The surface covered by the binder spans a helical stretch, neighbouring strands and several loops of the ribosomal silencing factor RsfS from Candidatus Midichloria mitochondrii. The binder was a nanobody of 126 residues, numbered sequentially along its chain rather than by an antibody scheme. All structures and outcomes here were computed predictions, and none was a laboratory measurement.

Target sequence: MKDIEYIKDVILNSLDQDQAEDIKVCDLTNKMDFARYLVIASGRSNRHVASLIENLMERLKNINILSTASGLEEANWVLLDAGDIVVNAFIPEYRALYKLEELWG

Starting nanobody: QVQLVESGGGLVQAGDSLRLSCAASGRLVFLSNTAWFRQAPGKEREFVAAILWLGGKEYYADSVRGRFTISKDNAKNTVNLRMNSLKSEDTAIYYCAAAFGVIGVTSGSSDSPEYWGQGTQVTVSS

Folding the sequences together gives this model.
Amino acid sequence: MKDIEYIKDVILNSLDQDQAEDIKVCDLTNKMDFARYLVIASGRSNRHVASLIENLMERLKNINILSTASGLEEANWVLLDAGDIVVNAFIPEYRALYKLEELWG
Amino acid sequence: QVQLVESGGGLVQAGDSLRLSCAASGRLVFLSNTAWFRQAPGKEREFVAAILWLGGKEYYADSVRGRFTISKDNAKNTVNLRMNSLKSEDTAIYYCAAAFGVIGVTSGSSDSPEYWGQGTQVTVSS
Repeated sequence: MKDIEYIKDVILNSLDQDQAEDIKVCDLTNKMDFARYLVIASGRSNRHVASLIENLMERLKNINILSTASGLEEANWVLLDAGDIVVNAFIPEYRALYKLEELWG
Repeated sequence: QVQLVESGGGLVQAGDSLRLSCAASGRLVFLSNTAWFRQAPGKEREFVAAILWLGGKEYYADSVRGRFTISKDNAKNTVNLRMNSLKSEDTAIYYCAAAFGVIGVTSGSSDSPEYWGQGTQVTVSS
């Protein structure tokens, strides 16, 4: 049985290992109910963003956490739904445009 | 994950206004883009307008800029398209569409939306 803090650490380590930039974690406790954590990170290119999420999906699968990715084809912004934790990877231009982390911290 | 239902289409005369509504639902809908596309007879589907649920940033095709306004109502989970100064060229089936990531941004990609509504007919007569 995996607790959410362990899953969060797997996610953060995966992103760091693959050299994601500007990793931010937003704790949604008592703010929104669609997830416990929102994780935001940058990749240097579309291909880097895609590989960050593809590798993360595989590492989560290895600990029996199912996840679903949206946006992998173009990979300007990819969302990974891991249940209680939702991960967003952007190329920097799109991250500046959407500013997701400003909404919750 | 996202469900979309359009309403508000109809027959109007040139110069009139019309308001389309798209009811959007789903657990992660607030992390998505919602957009309107339209398809006239014999033409390819084209982008009209988009809005981010978070932040509310709006995007418009040049052909409708200044005449159409996209907006959202967070309480009702709806995205609305107010169409002013309608022209016969605006006659089309209007589709509500949604995706996570790409849609409604500078890419302009017509193959990005993951979710589509059934469409609503707008007919503008002279």

The starting design could not be placed reliably on the target. Each trial mutated the nanobody and was compared with the parent, the best design up to that point.

Trial 1 made L52K in CDR2, where the leucine had no dependable contacts to examine. Predicted affinity was lower. The lysine variant could not be placed either, so the structures offered no explanation.

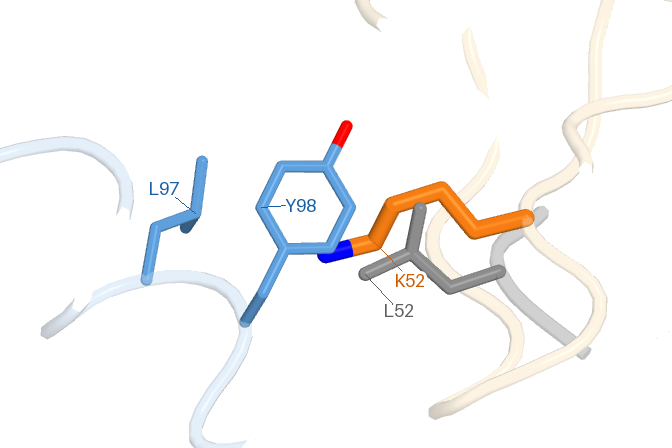
L52K near target Leu97 and Tyr98, with the old side chain gray, the new one orange and target residues blue. Dashes in these pictures mark polar contacts in a single prediction; the text follows the consensus of the predictions, so the two can differ.

Trial 2 made W53P, replacing another CDR2 residue with no known partners. The mutation was predicted to improve binding, and this design became the parent. A defined pose emerged, with the proline against target Tyr98 and Leu100. Its small, rigid ring may have shaped the loop to fit this hydrophobic helical surface.

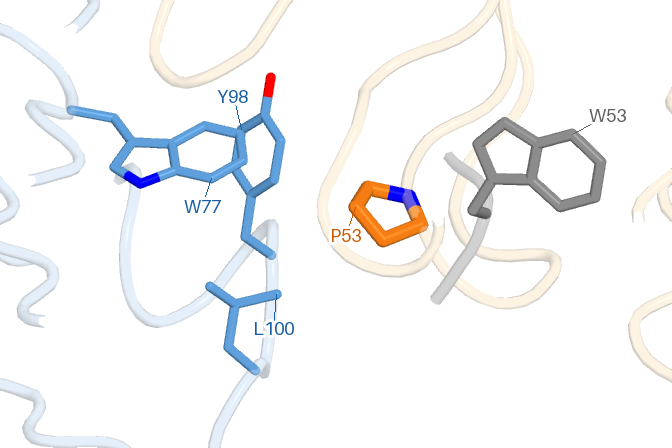
W53P with target Trp77, Tyr98 and Leu100.

In trial 3, G101M replaced a CDR3 glycine that grazed target Ser70, Gly71 and Trp77. Predicted affinity was much lower. The model no longer settled on a pose, suggesting that there was too little room for methionine.

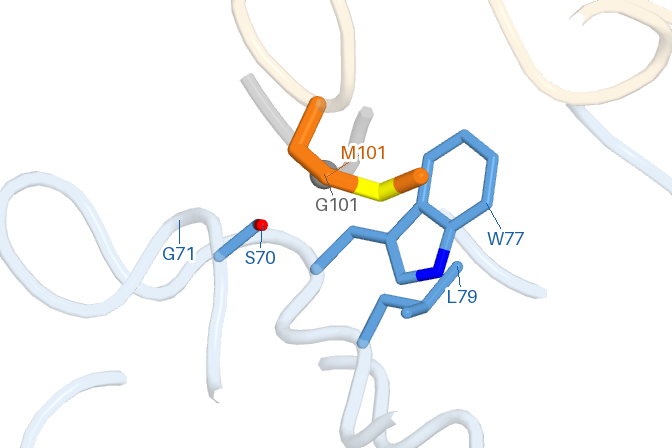
G101M with target Ser70, Gly71, Trp77 and Leu79.

Trial 4 combined F30V, L54A and S107I. The binder's Phe30, in CDR1, had rested on target Met32 and its Leu54 on target Leu103, while its Ser107 had no consistent partner. Predicted affinity was higher, and all three mutations were carried forward. The new valine met target Phe34 and Trp104, the alanine still reached Leu103, and the isoleucine found no partner. The backbone of binder Val102 also gained a hydrogen bond to target Tyr98. Smaller side chains may have allowed closer seating, but no single mutation could be credited.

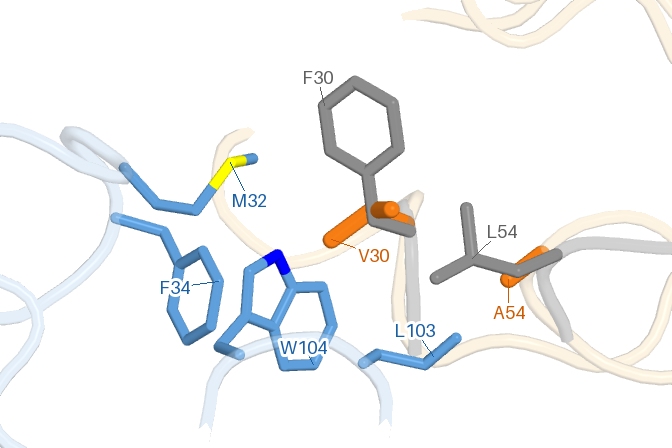
F30V and L54A with target Met32, Phe34, Leu103 and Trp104.

Trial 5 tested G101A at the glycine lying lightly against target Ser70, Gly71 and Trp77. It was predicted to impair binding, although the alanine made firmer contact with target Ser70, Trp77 and Val78. Even a methyl group may have crowded the site, or the loop may have needed glycine's backbone freedom.

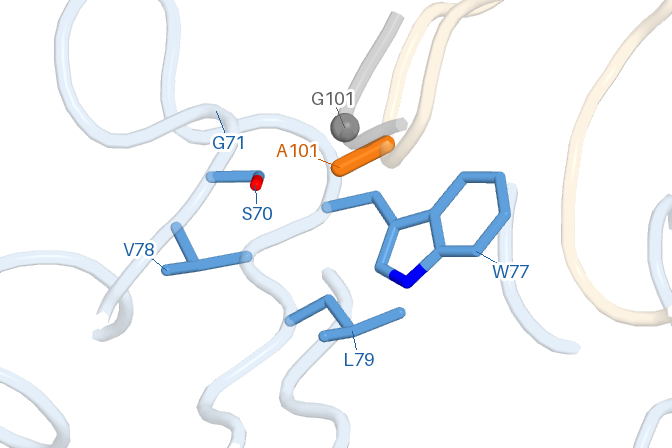
G101A with target Ser70, Gly71, Trp77, Val78 and Leu79.

In trial 6, I103P replaced a CDR3 isoleucine lying against target Asn76, Tyr94 and Tyr98. The result was a lower predicted affinity. Proline kept the first two partners but lost Tyr98, probably because its ring lacked isoleucine's reach.

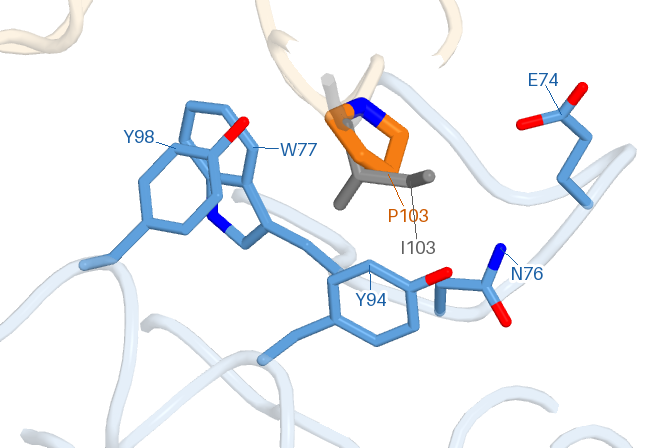
I103P with target Glu74, Asn76, Trp77, Tyr94 and Tyr98.

Trial 7 joined L52K, G101A and P113Y. In the parent, Leu52 covered target Leu97 and Tyr98, Gly101 skimmed target Ser70, Gly71 and Trp77, and Pro113 had no regular contact. Predicted affinity was far lower, and the pose became uncertain. The first two mutations had each been unfavorable alone, and a charged lysine plausibly suited the hydrophobic patch poorly. The tyrosine's share was unknown.

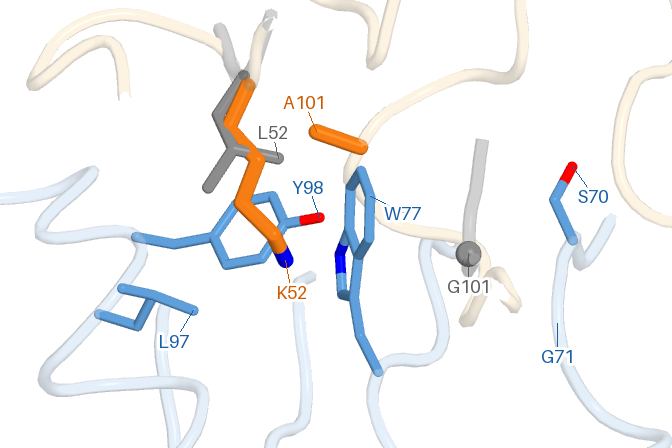
G101A and L52K laid onto the parent's pose, with target Ser70, Gly71, Trp77, Leu97 and Tyr98.

Trial 8 made L31G in CDR1, where the leucine nestled among target Phe34, Leu79, Leu100 and Trp104. This was predicted to impair binding severely. No reliable pose remained, as might follow from emptying a hydrophobic pocket that anchored the loop.

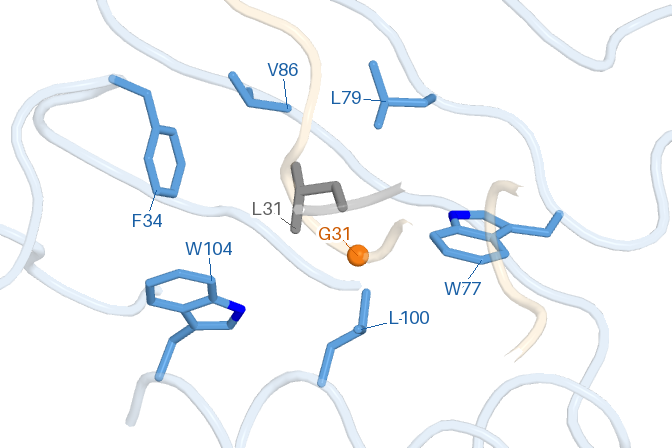
L31G with target Phe34, Trp77, Leu79, Val86, Leu100 and Trp104.

In trial 9, R27H replaced a CDR1 arginine that formed a salt bridge with target Asp81, hydrogen bonded to the backbone of target Phe34 and Gly83, and leaned on Phe34. Predicted affinity was much lower. Histidine managed only a hydrogen bond to Asp81. Being shorter and mostly uncharged, it apparently could not reproduce the arginine's network.

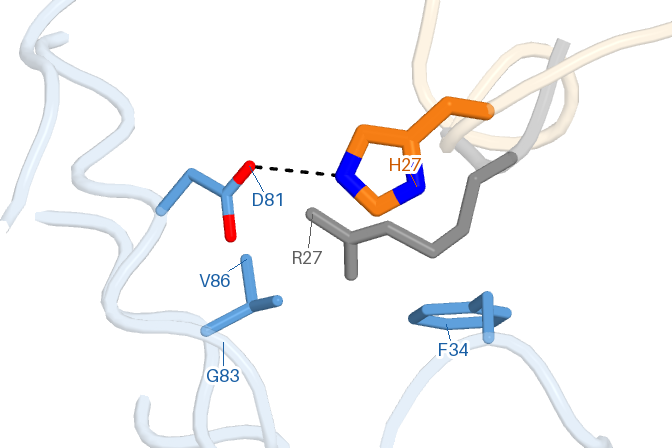
R27H with target Phe34, Asp81, Gly83 and Val86.

Trial 10 made K57M, at a CDR2 lysine that just brushed target Leu97. The mutation was predicted to impair binding. Methionine sat more fully against Leu97, so the contacts did not explain the loss.

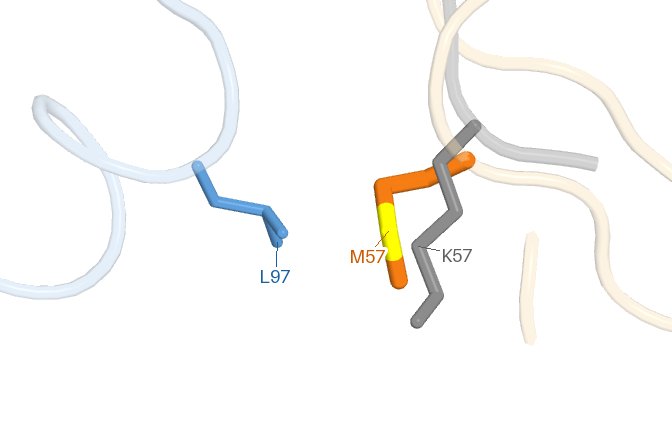
K57M with target Leu97.

In trial 11, F100L replaced the CDR3 phenylalanine resting on target Leu79. Predicted affinity came out far lower. Leucine only grazed target Ser70, Gly71 and Leu79. Elsewhere, binder Asn33 and Val102 lost their hydrogen bonds to target Tyr98, and binder Ile103 left target Tyr94. The aromatic ring therefore seemed to brace the surrounding interface as well as making its own contact.

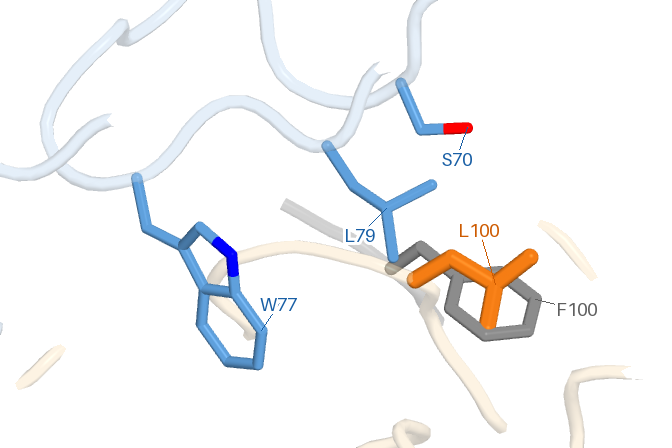
F100L with target Ser70, Trp77 and Leu79.

Trial 12 made V102I, where the valine's backbone hydrogen bonded to target Tyr98. Predicted affinity was essentially unchanged, and the parent was retained. Isoleucine made glancing contact with target Glu74, Trp77 and Tyr98 without that bond, suggesting some tolerance for a similar branched side chain.

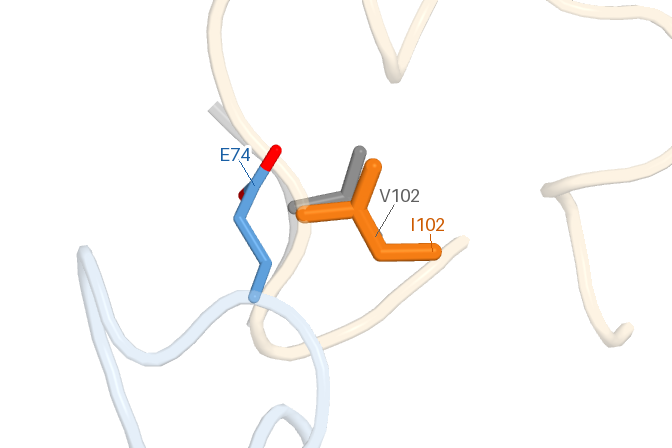
V102I with target Glu74.

Trial 13 combined L31F, G101A and G104D. The binder's Leu31 had filled the pocket of target Phe34, Leu79, Leu100 and Trp104, while its glycines lay lightly on the target, Gly101 at Ser70, Gly71 and Trp77 and Gly104 at Tyr98. Together the mutations were predicted to impair binding greatly. Phenylalanine kept the pocket contacts and added target Leu38 and Val86, alanine met Trp77, and aspartate had no stable partner. The pocket may have been overfilled, but G101A was already unfavorable alone and the effects could not be separated.

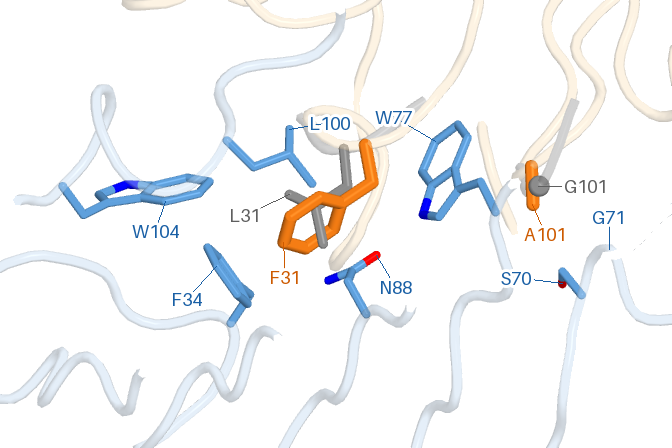
L31F and G101A with target Phe34, Ser70, Gly71, Trp77, Asn88, Leu100 and Trp104.

Trial 14 brought together A54V, V102Y and T106K. The parent's Ala54 touched target Leu103, its Val102 backbone bonded to target Tyr98, and its Thr106 rested on target Glu74. Predicted affinity was lower. The new valine reached target Leu100 as well as Leu103, but the tyrosine only skimmed target Gly71, Glu74 and Trp77. Lysine formed no lasting contact, despite its charge being opposite to Glu74's. The CDR3 losses may have outweighed any gain in CDR2.

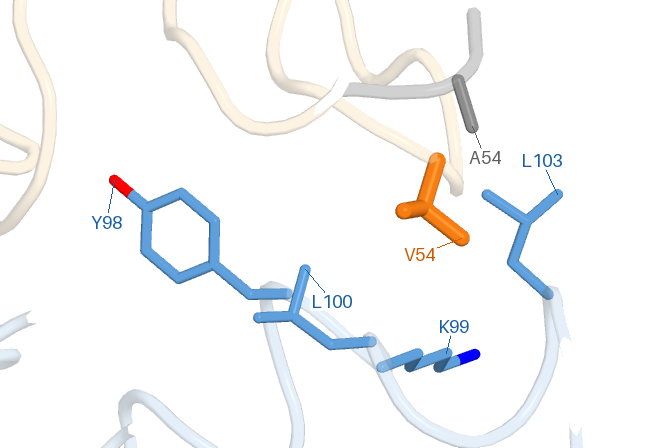
A54V with target Tyr98, Lys99, Leu100 and Leu103.

Trial 15 changed CDR3 with G101P, I103L and G104Y. The binder's Gly101 had grazed target Ser70, Gly71 and Trp77, its Ile103 had contacted target Asn76, Tyr94 and Tyr98, and its Gly104 had brushed Tyr98. A much lower predicted affinity followed. Proline pressed on the glycine's former neighbours, leucine kept only Tyr94, and tyrosine still made scant contact with Tyr98. Replacing both glycines may have distorted the loop, though no mutation was isolated.

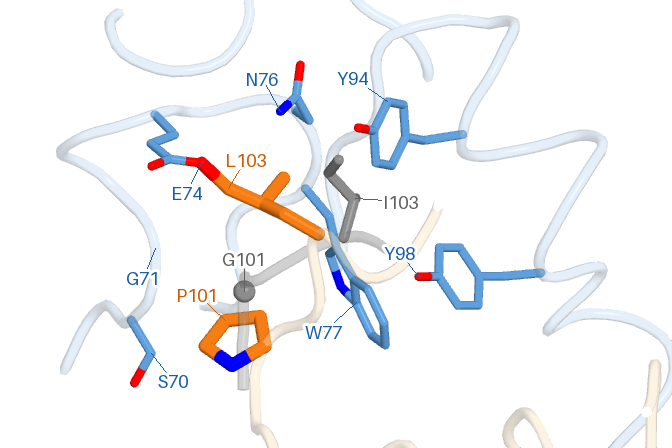
I103L and G101P with target Ser70, Gly71, Glu74, Asn76, Trp77, Tyr94 and Tyr98.

Trial 16 made L52I, at the leucine covering target Leu97 and Tyr98. It was predicted to improve binding and gave the new parent. Isoleucine had the same partners, so the contacts alone did not account for the gain. Branching nearer the backbone may have refined the fit while preserving the hydrophobic character that lysine lacked.

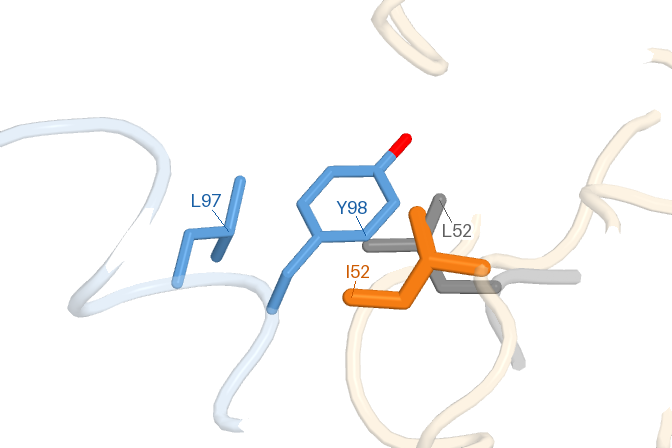
L52I with target Leu97 and Tyr98.

Trial 17 combined R27S, P53T and I103Y. The binder's Arg27 had engaged target Phe34, Asp81 and Gly83, its Pro53 target Tyr98 and Leu100, and its Ile103 target Asn76, Tyr94 and Tyr98. Predicted affinity was far lower, and the nanobody could not be positioned with confidence. Disturbing contacts in all three loops at once probably removed too much support.

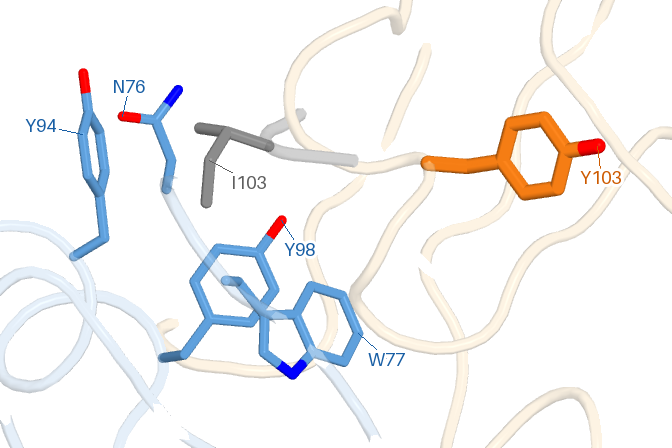
I103Y laid onto the parent's pose, with target Asn76, Trp77, Tyr94 and Tyr98.

Trial 18 made F100I, V102W and T106N. In the parent, Phe100 lay on target Leu79, the Val102 backbone bonded to target Tyr98, and Thr106 now hydrogen bonded to target Glu74. The combination was predicted to impair binding markedly. Isoleucine kept Leu79, tryptophan only grazed target Glu74, Trp77 and Tyr98, and asparagine had no steady partner. Binder Ala54 gained contact with target Lys99, while binder Ile103 lost target Asn76. Removing the phenylalanine ring plausibly contributed, as in trial 11.

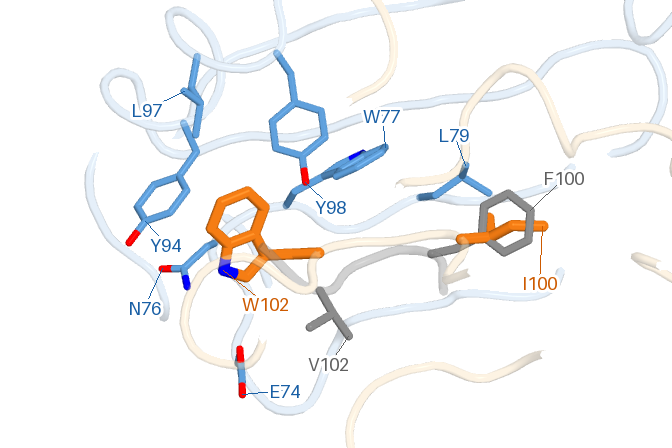
V102W and F100I with target Glu74, Asn76, Trp77, Leu79, Tyr94, Leu97 and Tyr98.

The best design overall came from trial 16 and carried F30V, L52I, W53P, L54A and S107I. Its predicted affinity was much higher than the starting design's, although the modelled interface was only moderately confident.

Final nanobody: QVQLVESGGGLVQAGDSLRLSCAASGRLVVLSNTAWFRQAPGKEREFVAAIIPAGGKEYYADSVRGRFTISKDNAKNTVNLRMNSLKSEDTAIYYCAAAFGVIGVTIGSSDSPEYWGQGTQVTVSS

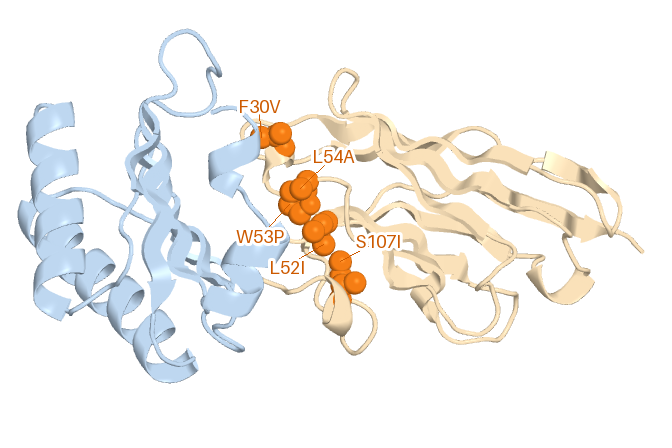
The final complex, with the target pale blue, the binder pale orange and side chains that differ from the start as orange spheres.

The predictions favored a binder that matched each part of this surface closely. In CDR1, that meant arginine at 27 for target Asp81 and the nearby backbone, and leucine at 31 for the hydrophobic pocket around target Phe34 and Trp104, flanked by binder Leu28 and Val30. In CDR2, isoleucine at 52 and proline at 53 suited the helical patch of target Leu97, Tyr98 and Leu100, and lysine was preferred to methionine at 57. In CDR3, the preferences were an aromatic ring at 100 over target Leu79, glycine at 101, valine or isoleucine at 102, and isoleucine at 103 against target Tyr94 and Tyr98. Target Tyr98 was the hub, hydrogen bonding to binder Asn33 and the backbone of binder Val102 and Gly104, while binder Thr106 bonded to target Glu74.

The predictions argued against lysine at binder position 52, a side chain at 101, and shortening the residues at 27, 31, 100 or 103. They also gave no reason to add contacts for their own sake, since several variants touched the target more and still had lower predicted affinity.